# A nanobody on a MaoC dehydratase, one replacement at a time

The target is a MaoC family dehydratase from bacteria. The binder is a nanobody, a single antibody domain that reaches its target mostly through three loops, CDR1, CDR2 and CDR3. Everything below, structures and outcomes alike, comes from computed models of the interface; nothing was tested at the bench.

Target sequence: MGTYEDGLKMIGAKSEVRFSESEINWPMIKYYCALVEDANPSYWDGDFARERWGSIIAPPGMLQVWMSRIQWKPGGITPAASLADSIPLPGDTLINVSTEAEFLRPMRIGDQLNVVDEIAAISPEKTTRLGTGHFVTTVATYRNQRGEVVARNTNQLFRFTKNQPSSDGAAGKEA

Starting nanobody sequence: EVQLVESGGGLVQAGGSLRLSCVASGIDISKEFLAWYRQPPGNERDWVATIFREKTFYADSVKGRFTVSRDNAKNTLYLQMNSLEPEDTATYYCWDLRYDIWGQGTLVTVSS

The two are predicted to dock like this:
Amino acid sequence: MGTYEDGLKMIGAKSEVRFSESEINWPMIKYYCALVEDANPSYWDGDFARERWGSIIAPPGMLQVWMSRIQWKPGGITPAASLADSIPLPGDTLINVSTEAEFLRPMRIGDQLNVVDEIAAISPEKTTRLGTGHFVTTVATYRNQRGEVVARNTNQLFRFTKNQPSSDGAAGKEA
Amino acid sequence: EVQLVESGGGLVQAGGSLRLSCVASGIDISKEFLAWYRQPPGNERDWVATIFREKTFYADSVKGRFTVSRDNAKNTLYLQMNSLEPEDTATYYCWDLRYDIWGQGTLVTVSS
Repeated sequence: MGTYEDGLKMIGAKSEVRFSESEINWPMIKYYCALVEDANPSYWDGDFARERWGSIIAPPGMLQVWMSRIQWKPGGITPAASLADSIPLPGDTLINVSTEAEFLRPMRIGDQLNVVDEIAAISPEKTTRLGTGHFVTTVATYRNQRGEVVARNTNQLFRFTKNQPSSDGAAGKEA
Repeated sequence: EVQLVESGGGLVQAGGSLRLSCVASGIDISKEFLAWYRQPPGNERDWVATIFREKTFYADSVKGRFTVSRDNAKNTLYLQMNSLEPEDTATYYCWDLRYDIWGQGTLVTVSS
């Protein structure tokens, strides 16, 4: 925990590079597309996909399929912490408020994805229904093994101290 | 301050070999996504090879001839280039993904 001034020093900080657990592969694409009944030939038809894209591609919606951590492995659970968790700010609670995704390049079979997260902005103190704290903007940039950007996620999080119950019911005051 | 400095370029005959070095300062290369790029005369930069931890990746045009490696104790990235062809003539750059930092480059000329 820290002060708002301590938190501001973290603007521009970047995480270490994290690789996806696996290469993009056709079996997982097929299972995903079958689950959601996506018939797009870019995911199913090798000849069509090769002509259109150079290879079978993965649906954009599978980005987090590739980037999700495998938490349990032989030997137990490996703890993971986000860059946003490490920011020295007031408040003991951190939630994700919104996510905005931008997809820039196809994800191809054989690609090994990576991500770098960055703290882009921290708001002044705000009071909401949930509590008093700071909005944190992070940008996660996803790249392939060539270093080409395939996607970006802009996340808004809120680091706060929960509102105290009040005898007069002060809930509902918002900025 | 993060810096990358390439060296080892020069003139070499076709079929020959050359090893490029990229000395890093201000970062621990064992934790970085590092790549080699090359810029042939009058052309755009082309990706050559990537190393991240134990994984390596190569452009099709260099696969089997070039090897990327690193020495963590010397904080140095290497590109071993074998069976060089005139088409490999270019200025070679190393690149760090996290900081988006390039070296100044080292020229490789392959004569026939």

Both chains are numbered sequentially from their first residue, so the nanobody numbers follow no antibody scheme.

The site joins two stretches of the target. One is a loop with Lys14, Glu16, Val17 and Phe19. The other runs from Arg143 to Gly147, with Gln112 and Asn114 nearby. It offers a greasy patch at Val17 and Phe19, charges of both signs, and exposed backbone.

In the starting model, nanobody Phe33, Phe52 and Phe57 cover the greasy patch. The side chains of Tyr37 and Thr50 hydrogen-bond to the backbone of target Arg146 and Gln145, while Trp47 lies against Arg146. From CDR3, Trp95 meets Gly147, Leu97 meets Arg143, and Arg98 reaches Lys14 and Glu16.

Each candidate alters the parent, the best design so far. A candidate that beats the parent replaces it.

## 1. Glu32Gln + Lys55Ser

Glu32, in CDR1, has no lasting contact with the target. Lys55, in CDR2, rests against target Gln112. The replacements remove a negative charge at 32 and a long, positively charged side chain at 55.

Computed binding goes down, and the parent stays. The model settles on no reliable placement for the new residues, so their contacts can't be read. Serine is probably too short to replace lysine's reach toward Gln112, but the two changes came together and can't be separated.

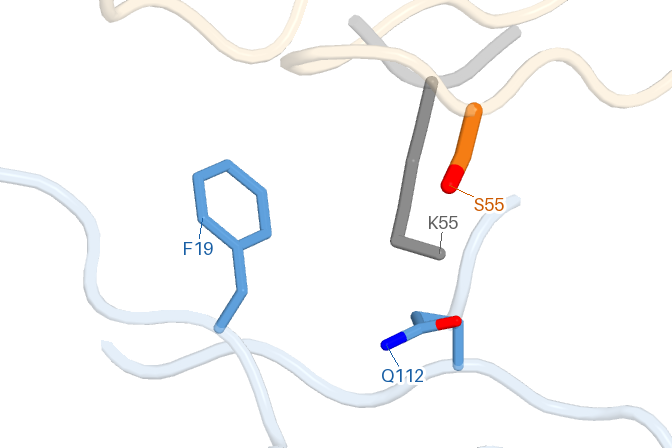
Close-up of Lys55Ser near target Phe19 and Gln112, with the old side chain in gray, the new one in orange and the target in blue. The close-ups each come from a single predicted structure, whose polar contacts are dashed; the discussion ignores those that don't recur across predictions.

## 2. Arg98Tyr + Tyr99Asp

Both positions are in CDR3. The backbone of Arg98 hydrogen-bonds to target Lys14, and its side chain lies along Lys14 and Glu16. Its neighbor Tyr99 only grazes Lys14.

The pair is predicted to be strongly deleterious, so the parent is kept. Again the modelled placement is unreliable. One likely factor is the loss of arginine's positive charge beside the negative Glu16. Asp99 might have been expected to suit Lys14, but any such benefit doesn't rescue the pair.

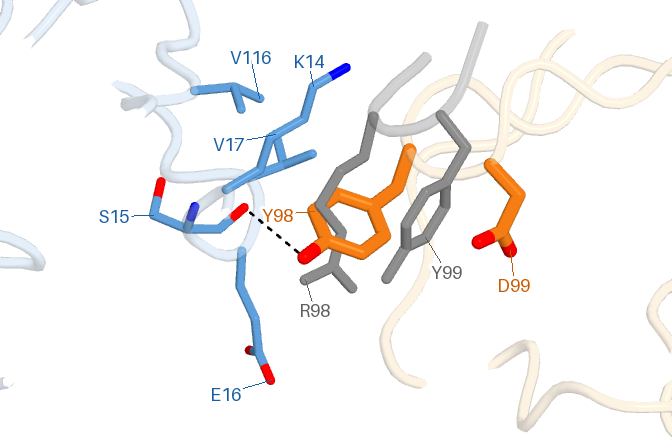
Close-up of Arg98Tyr and Tyr99Asp, with target Lys14, Ser15, Glu16, Val17 and Val116.

## 3. Phe57Leu + Arg98Ser

Phe57, in CDR2, covers target Phe19, Gln112 and Gln145. Arg98 plays the same part as before, at Lys14 and Glu16. The candidate swaps an aromatic ring for a smaller greasy side chain and a long charged one for a short polar one.

The modelled interface deteriorates badly, and the parent remains. No dependable contacts emerge for either new residue. Both replacements give up surface, and serine also gives up charge, but this candidate can't say which loss matters more.

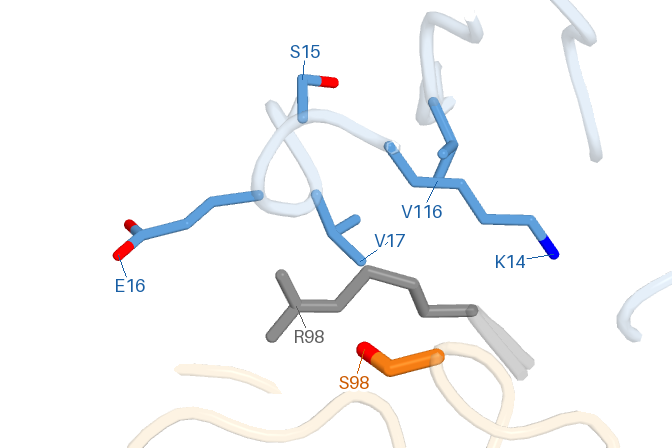
Close-up of Arg98Ser, with target Lys14, Ser15, Glu16, Val17 and Val116.

## 4. Phe57Glu

Here Phe57 changes alone. Its ring sits against target Phe19 and the side chains of Gln112 and Gln145, and glutamate puts a negative charge in its place.

Computed binding drops sharply, and the parent stands. The new side chain has no trustworthy position in the model. The probable reason is polarity: a charged group is a poor partner for the ring of Phe19.

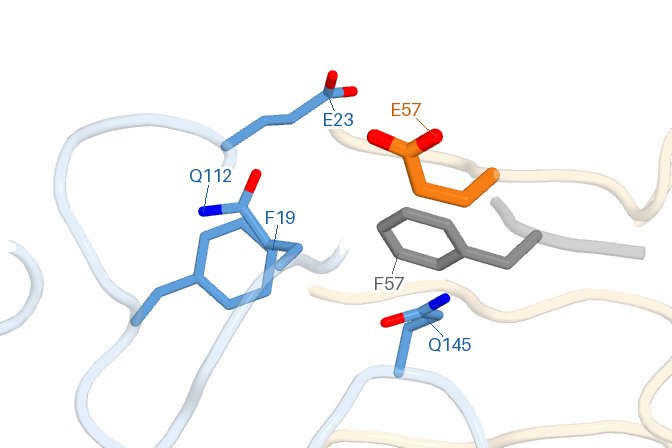
Close-up of Phe57Glu, with target Phe19, Glu23, Gln112 and Gln145.

## 5. Tyr99Trp

Tyr99 makes only a glancing contact with target Lys14. Tryptophan keeps the aromatic character and adds size.

This replacement is predicted to be beneficial, and it is carried forward: the parent now has Trp99. In the model, Trp99 lies firmly against Lys14. A larger aromatic face probably gives the lysine side chain more to rest on.

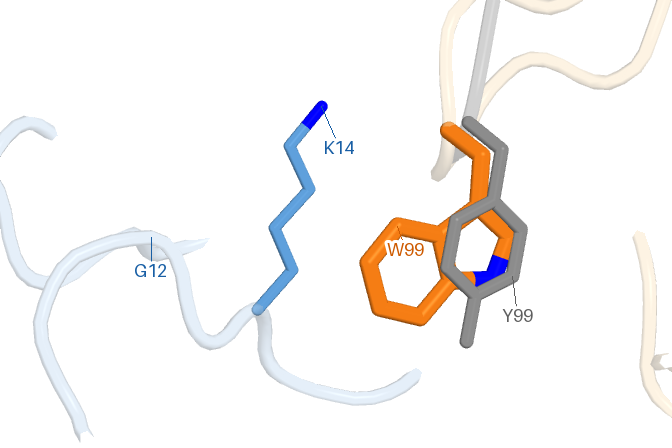
Close-up of Tyr99Trp, with target Gly12 and Lys14.

## 6. Leu97Phe + Arg98Leu

Leu97, in CDR3, sits against target Arg143. In the new parent, Arg98 keeps its contacts with Lys14 and Glu16, and its side chain also hydrogen-bonds to the backbone of Ser15. The candidate enlarges the first residue and strips the charge from the second.

The modelled interface is far worse, and the parent is retained. Neither new side chain is placed reliably. Leucine can't form arginine's hydrogen bond to Ser15 or offer a charge to Glu16, which may explain much of the fall. The effect of Phe97 remains unknown.

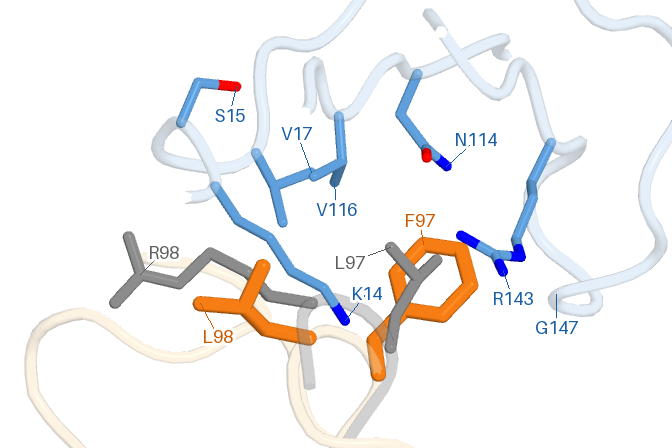
Close-up of Leu97Phe and Arg98Leu, with target Lys14, Ser15, Val17, Asn114, Val116, Arg143 and Gly147.

## 7. Phe33Tyr + Thr50Ser

Phe33, in CDR1, touches target Val17, Phe19, Asn114 and Gln145. Thr50, in CDR2, uses its side chain to hydrogen-bond to the backbone of Gln145. Tyrosine adds a hydroxyl to the ring, while serine keeps threonine's hydroxyl but loses its methyl.

The pair is predicted to be highly deleterious, and the parent doesn't change. The model gives no firm position for either residue. An added polar group near Val17 and Phe19 may be unwelcome, though the serine could also be at fault.

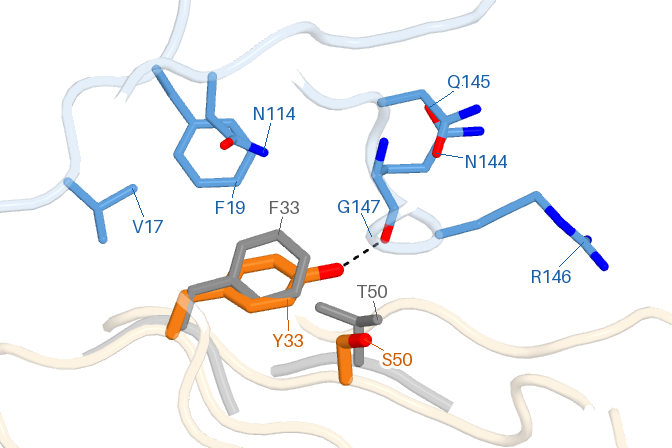
Close-up of Phe33Tyr and Thr50Ser, with target Val17, Phe19, Asn114, Asn144, Gln145, Arg146 and Gly147.

## 8. Phe33Met + Leu97Ser

The same Phe33 now gives way to methionine, which is greasy but flexible and not aromatic. Leu97, against target Arg143, becomes the small, polar serine.

Computed binding goes up by a large margin, and both replacements join the parent. Yet the direct contacts shrink: Met33 keeps only Phe19, and Ser97 just brushes Val17 and Arg143. Elsewhere, nanobody Trp95 gains contact with Arg143, perhaps because the smaller Ser97 leaves it room. That alone hardly accounts for so large a gain, and the credit can't be divided between the two.

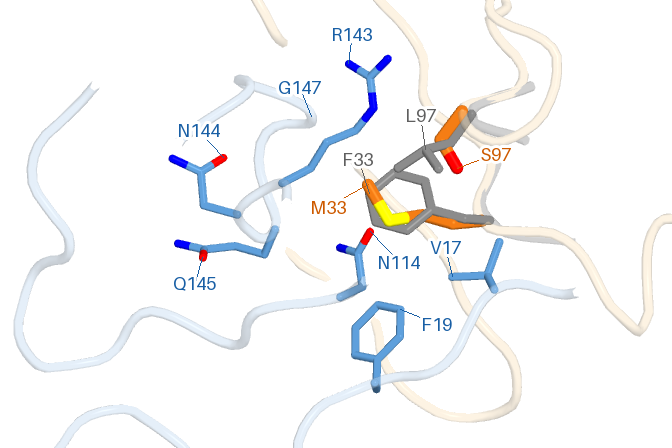
Close-up of Phe33Met and Leu97Ser, with target Val17, Phe19, Asn114, Arg143, Asn144, Gln145 and Gly147.

## 9. Arg98Ile

Arg98 is now tested alone. It touches target Lys14, Glu16 and Val116, with a backbone hydrogen bond to Lys14 and a side-chain one to the backbone of Ser15. Isoleucine is greasy and uncharged.

The replacement is predicted to be severely deleterious, so Arg98 stays. Ile98 finds no reliable placement. It can't make the side-chain hydrogen bond, and it has no charge to set against Glu16, a likely cause of the loss.

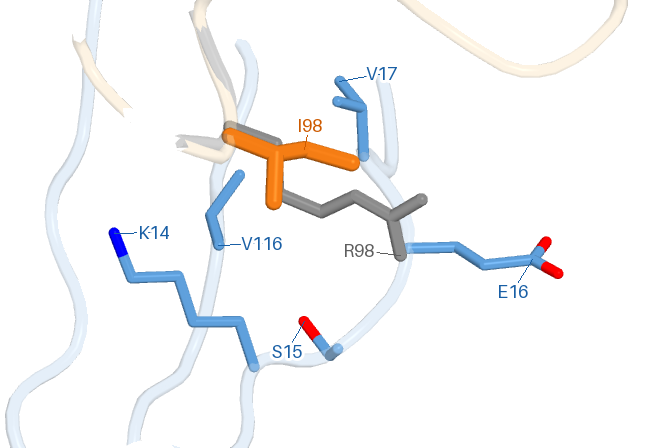
Close-up of Arg98Ile, with target Lys14, Ser15, Glu16, Val17 and Val116.

## 10. Phe52Tyr + Asp100Met

Phe52, in CDR2, covers target Val17 and Phe19. Asp100, in CDR3, has a marginal contact with Arg143. Tyrosine brings a hydroxyl, and methionine trades a negative charge for greasy length.

The modelled interface deteriorates greatly, and the parent holds. Oddly, contacts are gained: Tyr52 keeps both neighbors and hydrogen-bonds to the backbone of Val17, while Met100 rests against Arg143. These contacts don't explain the result. One possibility is that removing a negative charge near the positive Arg143 costs more than the new contact returns.

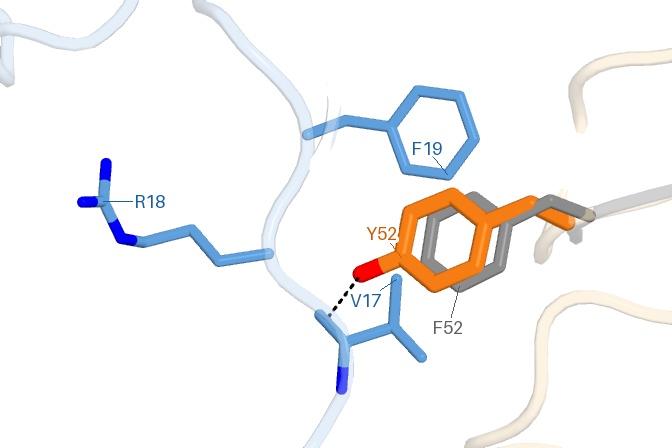
Close-up of Phe52Tyr, with target Val17, Arg18 and Phe19.

## 11. Arg98Thr

Threonine is short and uncharged, but it has a hydroxyl. It takes the place of Arg98, with its contacts to target Lys14, Glu16 and Val116 and its hydrogen bonds to Lys14 and Ser15.

Computed binding falls steeply, and the parent is unchanged. This time the new contacts are readable. Thr98 keeps the backbone hydrogen bond to Lys14 and still touches Lys14 and Val116, but it loses Glu16 and the bond to Ser15. The backbone bond is evidently not enough; the arginine side chain itself seems to matter.

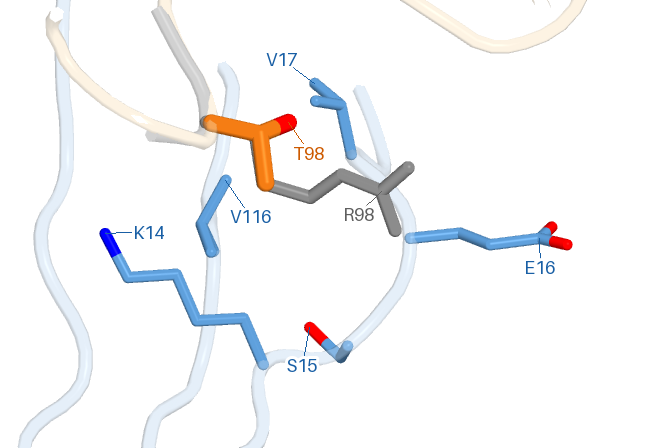
Close-up of Arg98Thr, with target Lys14, Ser15, Glu16, Val17 and Val116.

## 12. Arg53Lys + Lys55Tyr

Both positions are in CDR2. Arg53 has no lasting contact with the target, and lysine preserves its positive charge. Lys55 hydrogen-bonds to target Gln112, a bond that tyrosine would have to replace or do without.

The modelled interface improves, and both replacements are carried forward. Lys53 still has no stable partner. Tyr55 gives up Gln112 and settles against Phe19, where one aromatic ring meeting another is a plausible source of the gain. The two changes weren't tested apart.

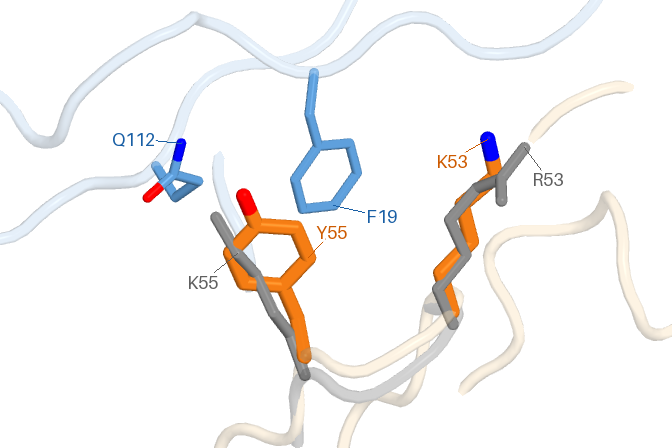
Close-up of Arg53Lys and Lys55Tyr, with target Phe19 and Gln112.

## 13. Arg98His

Histidine is polar and can carry a positive charge, but it is shorter than arginine. Arg98 still holds target Lys14, Glu16 and Val116, with both hydrogen bonds in place.

This replacement is predicted to be deleterious, and the parent survives. His98 keeps both hydrogen bonds and gains Val17, but loses Glu16. Nearby, Met33 loses Val17 and Tyr55 loses Phe19. Histidine's shorter reach and weaker charge probably suit Glu16 less well.

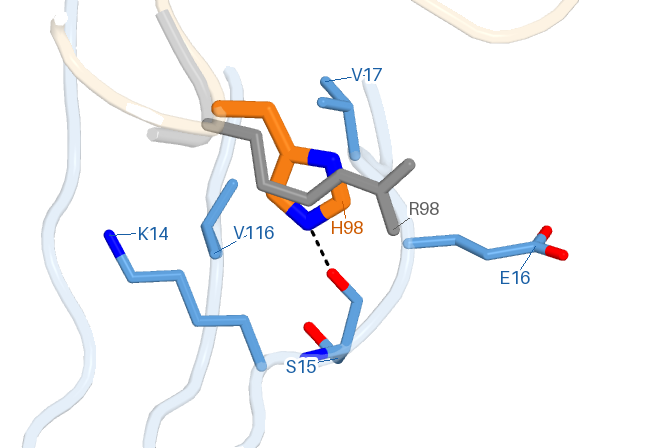
Close-up of Arg98His, with target Lys14, Ser15, Glu16, Val17 and Val116.

## 14. Lys31Arg + Arg98Asp

Lys31, in CDR1, forms a salt bridge with target Glu16, and arginine would keep the charge. At 98, aspartate reverses the charge of the residue that touches Lys14, Glu16 and Val116.

Computed binding goes down, and the parent is kept. The whole nanobody shifts on the target. Asp98 forms a salt bridge with Arg143, but Arg31 loses its hold on Glu16. Met33 moves off Val17 and Phe19 to Arg143 and Gly147, Phe52 loses Phe19, and Trp47 gains Gln145. A negative charge at 98 is likely to be repelled by Glu16, which would fit the shift.

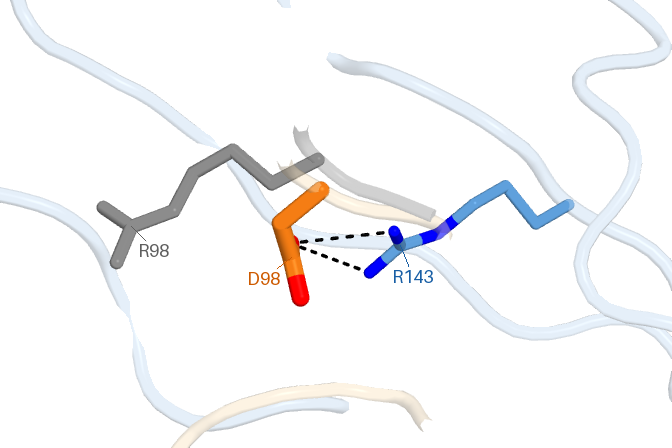
Close-up of Arg98Asp, with target Arg143 and the old binder laid onto the new pose.

## 15. Phe57Leu

Leucine returns at 57, now alone. Phe57 still covers target Phe19, Gln112 and Gln145.

The replacement is predicted to be strongly deleterious, and the parent remains. Leu57 touches only Gln145, and neighboring Tyr55 also loses Phe19. Leucine is greasy too, so greasiness alone doesn't suffice; the size and flat face of the ring probably matter.

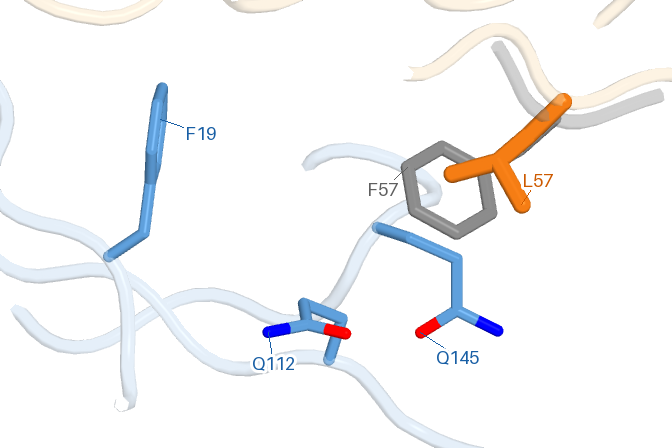
Close-up of Phe57Leu, with target Phe19, Gln112 and Gln145.

## 16. Met33Phe + Phe52Trp

The first replacement restores the starting residue at 33, where Met33 now touches target Val17, Phe19 and Gln145. The second enlarges Phe52, which covers Val17 and Phe19.

The modelled interface becomes much worse, and the parent stands. Phe33 keeps its contacts and adds Asn114 and Gly147, but Trp52 loses Val17 and Tyr55 loses Phe19. The added bulk may disturb the cluster around Phe19, though the blame can't be assigned to either residue.

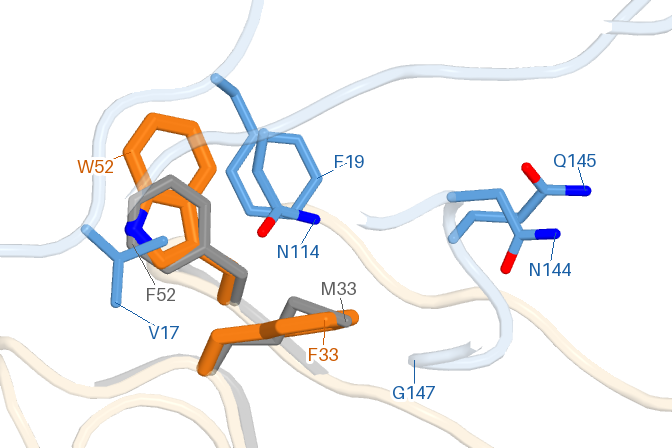
Close-up of Met33Phe and Phe52Trp, with target Val17, Phe19, Asn114, Asn144, Gln145 and Gly147.

## The final design

The overall best is the parent left standing after candidate 16. It carries Phe33Met, Arg53Lys, Lys55Tyr, Leu97Ser and Tyr99Trp, and its computed binding is far better than the start's.

Final nanobody sequence: EVQLVESGGGLVQAGGSLRLSCVASGIDISKEMLAWYRQPPGNERDWVATIFKEYTFYADSVKGRFTVSRDNAKNTLYLQMNSLEPEDTATYYCWDSRWDIWGQGTLVTVSS

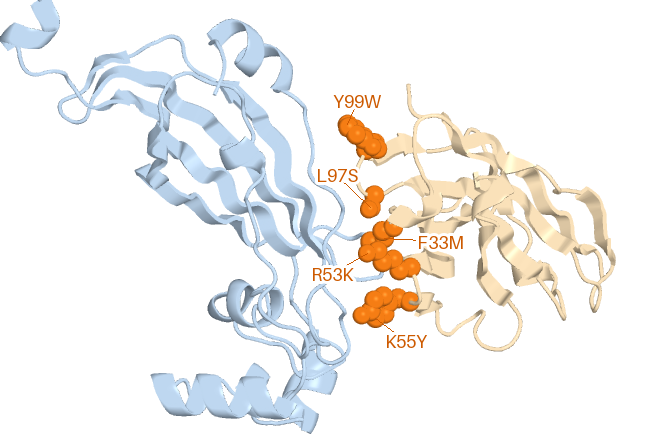
The whole final complex, with the target in pale blue, the binder in pale orange and the side chains that differ from the start as orange spheres.

## What this target wants from a binder

The predictions favor a greasy, largely aromatic cluster over target Val17 and Phe19. Phe57 is its clearest member: leucine and glutamate each fail there alone. Phe52 is best left as it is, though tyrosine and tryptophan were tried only alongside other changes. Tyrosine at 55 and methionine at 33 appear in improved designs, again with partners, so their own shares are uncertain.

At the Lys14 and Glu16 loop, the predictions favor a long, positively charged arginine at 98. All seven alternatives rank lower, four of them when tested alone, and even those that keep the backbone hydrogen bond to Lys14 fall short. Beside it, a broad aromatic residue at 99 suits Lys14, and tryptophan's benefit there was isolated. Lys31 adds a modelled salt bridge to Glu16.

Near Arg143, small Ser97 accompanies the largest gain, with Trp95 close by. Thr50 and Tyr37 supply side-chain hydrogen bonds to the target's backbone and are sensible to keep, though Tyr37 was never varied and Thr50 only in a pair.

What to avoid is a charge at 57, a short, greasy or negative side chain at 98, and the assumption that more contacts mean a better design. Candidates 10 and 16 both gained some contacts and were still predicted to be far worse.